# Pairing strands with an acyl-CoA thioesterase

A phenylalanine projects from one of the target's helices toward a nearby β-strand. The starting minibinder lays a strand of its own alongside that one and rests two side chains against the aromatic ring. The target is an acyl-CoA thioesterase from Gammaproteobacteria, and the binder has 64 residues.

Target sequence: MNDLNARFPVVISQDLVWGDMDAFAHINNTVYFRYFEDVRIEYFKRIKVLEYMNRTQVGPILASARCDFRAPLTFPDRIQVGTIATDFEAKRFTMKYEVHSEGLGKVAAKGEGTIVYYDYANKRSCEIPAEILASIKTLQTDYA

Starting binder: GLKVKISSRPVKQFGLDFLMIMLSLVFSKGGRTQYYQFYVNEEELEEALEKIKEIIKEAEKEDQ

Every complex here is a computed model, and every binding outcome is a prediction drawn from it rather than a measurement.

The binder's third strand pairs backbone to backbone with the target between Ala63 and Phe69, passing that phenylalanine, Phe33. Each step makes one mutation in the baseline, the best binder so far.

## The binder's loop and pairing strand

With p.Phe14Asn introduced in step 1, predicted affinity rises sharply. In the loop between the binder's first two strands, phenylalanine packs against target Met53, whereas asparagine hydrogen-bonds to target Tyr120 and rests against it. That polar match plausibly outweighs the lost hydrophobic contact. Nearby, binder Phe18 reaches target Ile61, and binder Asp17 loses its salt bridge to target Lys123. Asn14 joins the baseline.

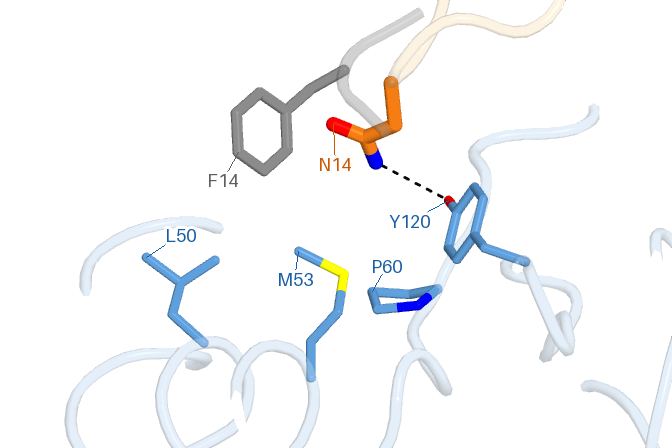
Close-up of p.Phe14Asn with target Leu50, Met53, Pro60 and Tyr120, showing the old side chain in gray, the new one in orange and target residues in blue. Only one of the repeated predictions is pictured each time, with dashes for its possible hydrogen bonds; the text counts only contacts that most of the models share.

In step 2, scoring p.Tyr36Gln suggests much poorer binding. This pairing-strand tyrosine lies against target Arg66, and aromatic rings make good partners for arginine's long, flat-tipped side chain. Glutamine yields no reliable complex, so losing that partnership is only a possible explanation. Tyr36 stays.

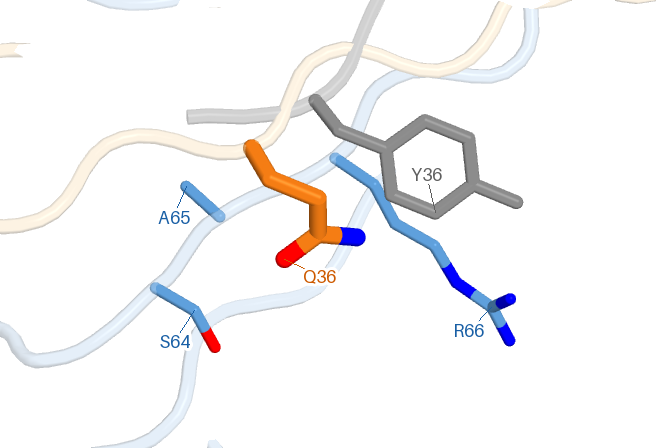
Position 36 in p.Tyr36Gln, beside target Ser64, Ala65 and Arg66.

Step 3, p.Tyr35Glu, likely makes the binder far looser than the baseline. Tyr35 pairs its backbone with target Cys67 while its ring sits among target Thr30, Phe33 and Phe69. Glutamate would bring a charge into this largely aromatic corner, probably a poor fit, though its placement is too uncertain to read contacts from. The tyrosine is kept.

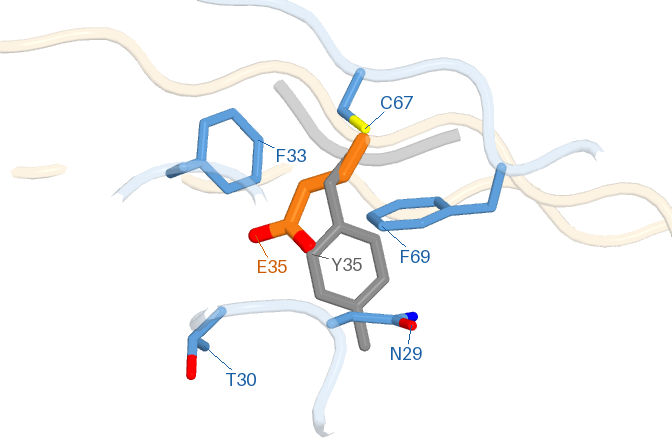
The p.Tyr35Glu site with target Asn29, Thr30, Phe33, Cys67 and Phe69.

With p.Gly31His in step 4, computed affinity rises. Neither residue, at the start of the pairing strand, holds a steady contact with the target, and binder Tyr35 actually loses touch with target Thr30. The contacts do not explain the gain, but His31 is carried forward.

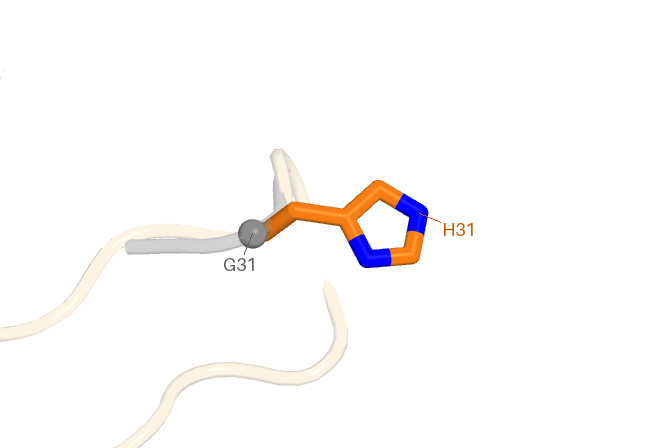
The p.Gly31His site, with no target residue close enough to draw.

## The target's tyrosines and charged patch

Scoring p.Leu16Ile in step 5 suggests essentially unchanged binding. From the binder's second strand, both isomers pack against target Tyr118 and Tyr120, which appear to accept either branching pattern. Binder Gln13 adds a contact with target Ile61 to no evident benefit, and Leu16 remains.

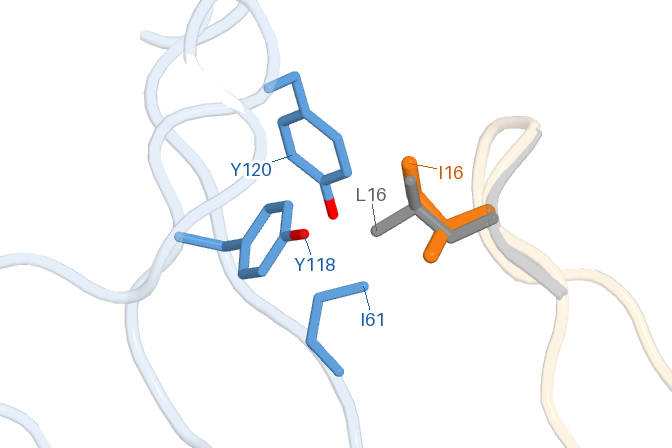
A view of p.Leu16Ile with target Ile61, Tyr118 and Tyr120.

Step 6, p.Gln34Ile, likely gives a tighter binder. On the pairing strand, glutamine hydrogen-bonds to target Asp68 and packs against it. Isoleucine gives up the bond but spans both Arg66 and Asp68 of the target, while binder Arg32 forms a salt bridge with Asp68. Broader packing and isoleucine's preference for β-strands may both help. Ile34 enters the baseline.

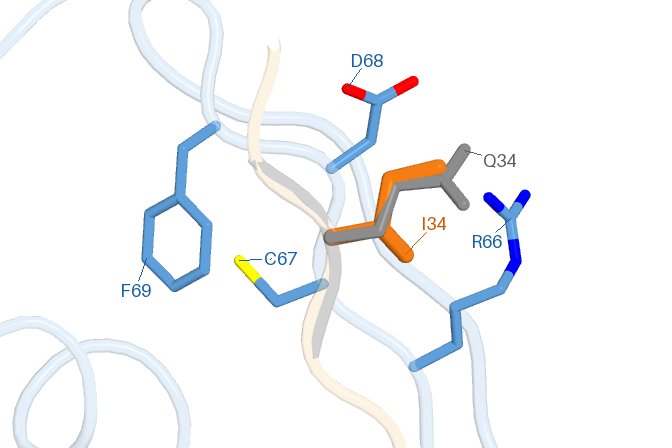
Position 34 in p.Gln34Ile, alongside target Arg66, Cys67, Asp68 and Phe69.

With p.Val40Met in step 7, predicted affinity falls. Neither side chain, just beyond the paired stretch, steadily touches the target. Valine may support the binder's own strand better, but the interface offers no explanation. Val40 is retained.

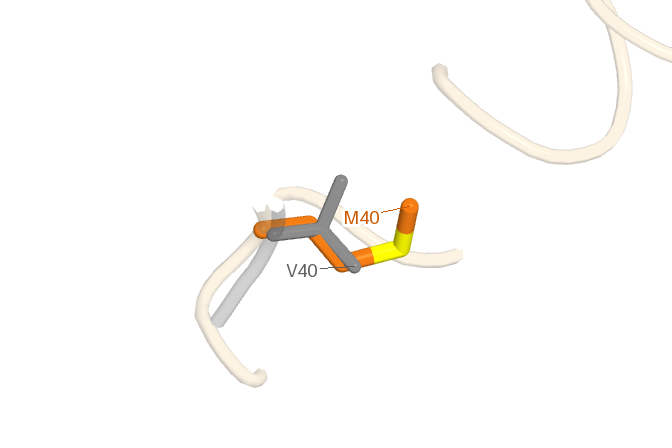
The p.Val40Met site, where no target residue is near enough to be shown.

In step 8, scoring p.Arg32Lys suggests about the same binding. Near the start of the pairing strand, arginine bridges to target Asp68 but also sits close to the positive target Arg66. Lysine holds neither interaction, and binder Ile34 slips off Asp68. The lost attraction and repulsion may roughly cancel. Arg32 stays.

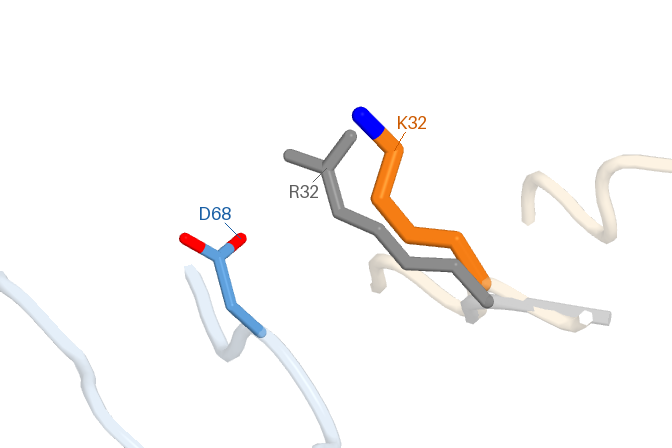
A view of p.Arg32Lys with target Asp68.

## Around target Leu62 and Phe33

Step 9, p.Tyr39Thr, likely loosens binding greatly. At the far end of the paired stretch, tyrosine covers target Leu62 and Ala63. Threonine keeps the backbone hydrogen bond to Ala63 but packs on neither, and binder Gln13 also loses its hold on Leu62. The ring may both cover this patch and help position Gln13, and it is kept.

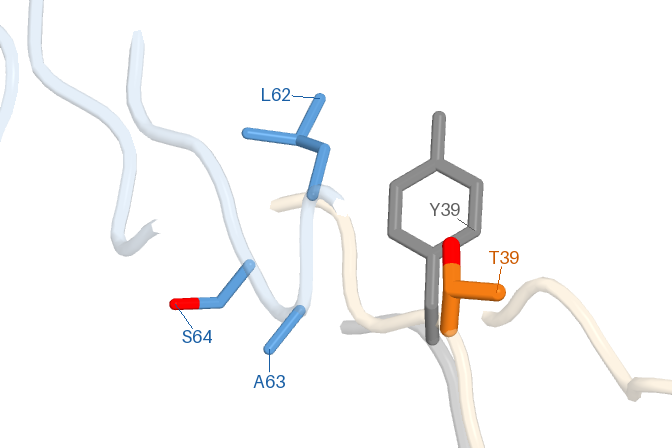
Position 39 in p.Tyr39Thr, with target Leu62, Ala63 and Ser64.

With p.Gln13Ala in step 10, predicted affinity drops steeply. From the binder's first strand, glutamine packs against target Leu62 and hydrogen-bonds to its backbone. Alanine, short and without an amide, does neither, which probably explains much of the drop. A hydrogen bond from binder Tyr35 to target Asn29 disappears too. The baseline keeps Gln13.

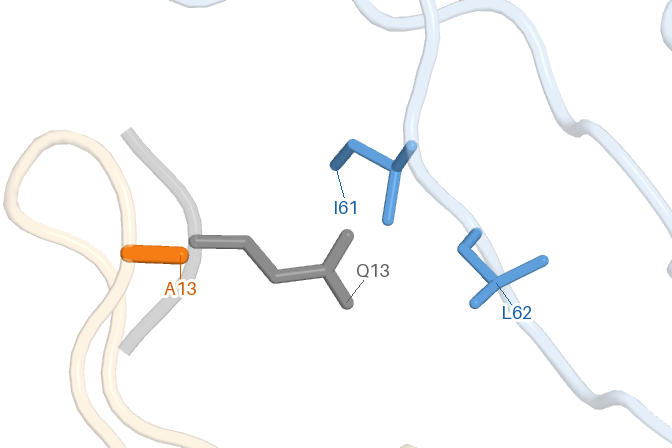
The p.Gln13Ala site next to target Ile61 and Leu62.

Scoring p.Gln37Arg in step 11 suggests little change in binding. Midway along the pairing strand, both residues pack against target Phe33 and pair their backbone with target Ala65. Arginine's hydrocarbon stem can presumably stand in for glutamine's. Binder Arg32 also comes near the like-charged target Arg70. The mutation is not adopted.

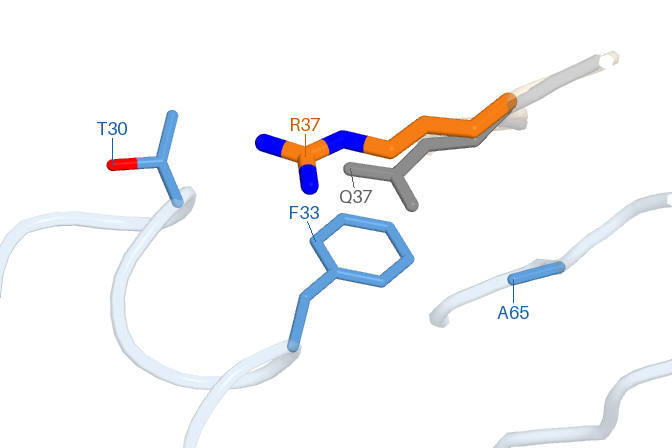
A view of p.Gln37Arg with target Thr30, Phe33 and Ala65.

Step 12, p.Phe18Ala, likely leaves the binder neither tighter nor looser. This second-strand ring touches target Ile61, which alanine does not reach. Binder Gln13 shifts its packing from target Leu62 to Ile61, so the ring's contact may be minor or replaceable. Phe18 remains.

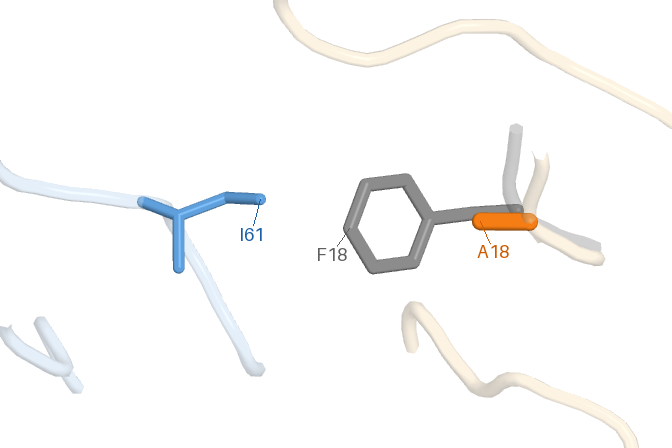
The p.Phe18Ala site beside target Ile61.

With p.Tyr39Leu in step 13, computed affinity falls a long way. Leucine keeps the backbone bond and packing at target Ala63 but misses Leu62. Binder Gln13 leaves Leu62 to hydrogen-bond with target Tyr120, while binder Asn14 loses its own bond there. New packing of binder Leu16 on target Lys123 and binder Gln37 on target Ala65 does not compensate. Hydrophobicity alone seems insufficient, and Tyr39 stays.

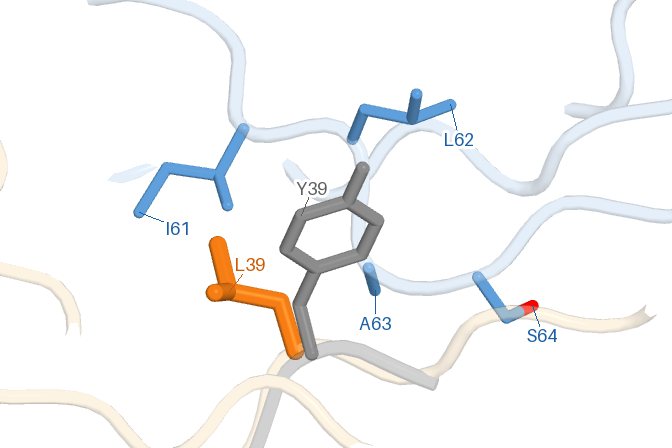
Position 39 in p.Tyr39Leu, with target Ile61, Leu62, Ala63 and Ser64.

## Across the binder's three strands

In step 14, scoring p.Leu16Trp suggests poorer binding. Tryptophan still touches target Tyr120 but trades Tyr118 for Lys123. Binder Gln13 gains packing on target Ile61, and binder Asn14 a hydrogen bond to the backbone of target Pro60. Even so, the large ring seems to suit the tyrosine pair less well than leucine or isoleucine. Leu16 is retained.

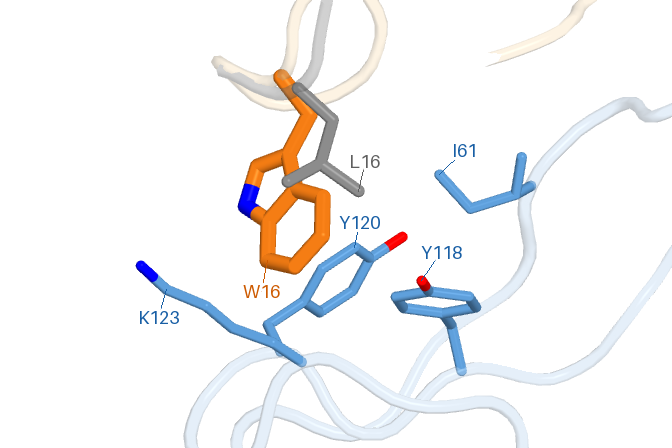
A view of p.Leu16Trp with target Ile61, Tyr118, Tyr120 and Lys123.

Step 15, p.Tyr39Asp, likely makes a looser binder. Aspartate preserves only the backbone bond to target Ala63, and binder Gln37 comes off target Phe33. Like threonine and leucine, it leaves Leu62 uncovered. Unlike them, it spares binder Gln13's contacts, which may be why the penalty is smaller. The tyrosine stays.

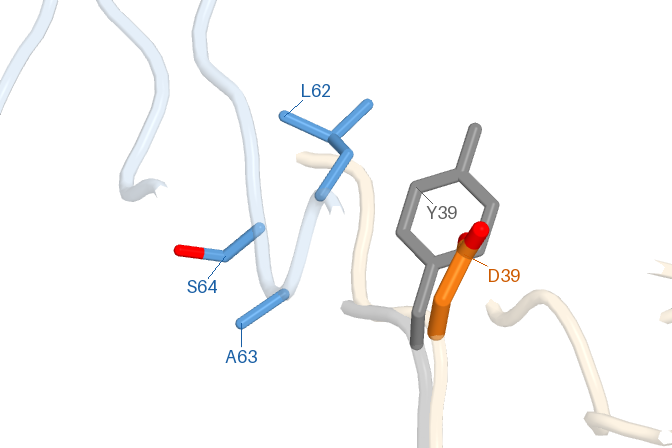
Position 39 in p.Tyr39Asp, with target Leu62, Ala63 and Ser64.

With p.Gln13Val in step 16, predicted affinity declines sharply. Valine, like alanine, loses both the packing on target Leu62 and the hydrogen bond to its backbone. No other contacts change, strengthening the inference that glutamine's reach and amide matter here. Gln13 is kept.

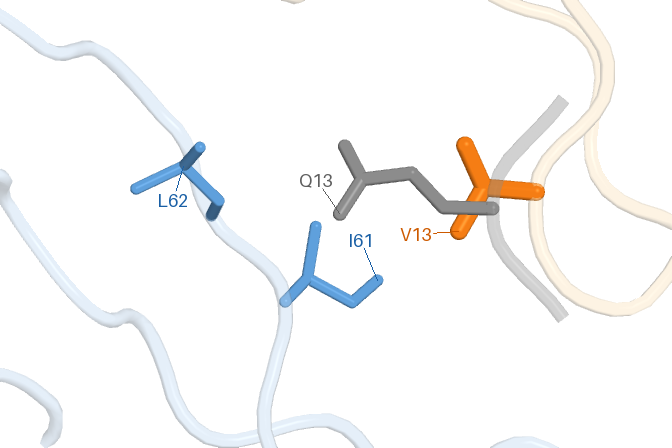
The p.Gln13Val site next to target Ile61 and Leu62.

Scoring p.Gln37Leu in step 17 suggests roughly unchanged binding. Leucine keeps the contact with target Phe33 and the backbone bond to target Ala65, and also packs on Ala65. A polar tip appears unnecessary here, but with no clear gain the baseline is unchanged.

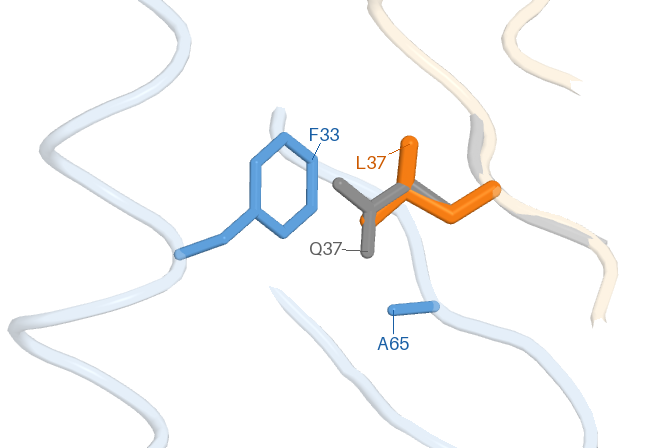
A view of p.Gln37Leu with target Phe33 and Ala65.

Step 18, p.Gln37Asn, likely makes the binder much looser. The modeled binder sits differently: asparagine leaves target Phe33 and Ala65, pairs its backbone with target Cys67 and Phe69, and hydrogen-bonds to and packs on target Asp68. It may offer Phe33 too little nonpolar surface compared with glutamine, arginine or leucine, though the changed pose makes the cause hard to isolate. Gln37 remains.

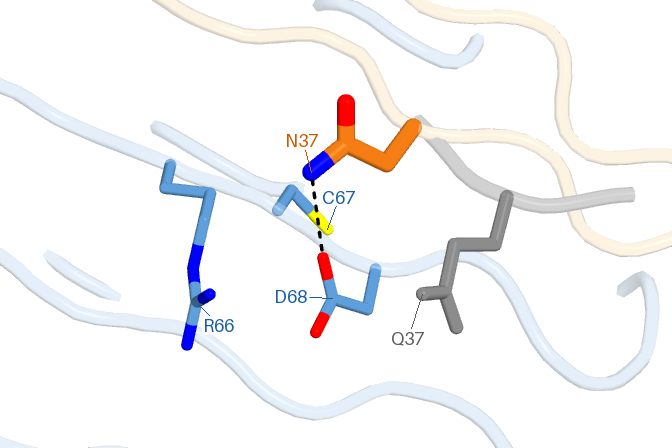
The p.Gln37Asn site with target Arg66, Cys67 and Asp68, the old binder laid onto the new pose.

## The whole interface

The best design carries p.Phe14Asn, p.Gly31His and p.Gln34Ile. It is predicted to bind far better than the starting binder, with a confidently modeled interface.

Final binder: GLKVKISSRPVKQNGLDFLMIMLSLVFSKGHRTIYYQFYVNEEELEEALEKIKEIIKEAEKEDQ

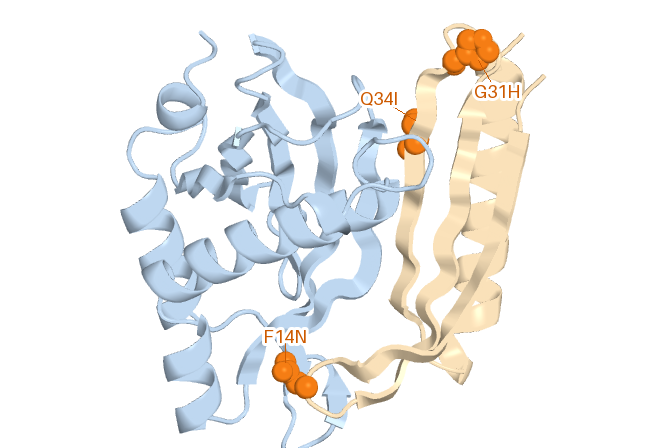
The final complex, with the target in pale blue, the binder in pale orange and side chains that differ from the start as orange spheres.

The predictions favor a binder strand paired with the target from Ala63 to Phe69 and furnished with tyrosines: Tyr35 against target Phe33 and Phe69, Tyr36 against target Arg66, and Tyr39 over target Leu62 and Ala63. On that strand, they prefer isoleucine at 34 and a side chain at 37 that can pack on Phe33, whether glutamine, arginine or leucine.

Beside the strand, they favor two binder amides, Gln13 for the backbone of target Leu62 and Asn14 for target Tyr120, plus a medium-sized aliphatic residue at 16 for the target's tyrosine pair. Binder His31 and Val40 are preferred for reasons the contacts leave open, while positions 18 and 32 tolerate the replacements tried.

The models argue against swapping the three binder tyrosines for the nonaromatic residues tested, shortening Gln13, enlarging Leu16 to tryptophan, or placing asparagine at 37.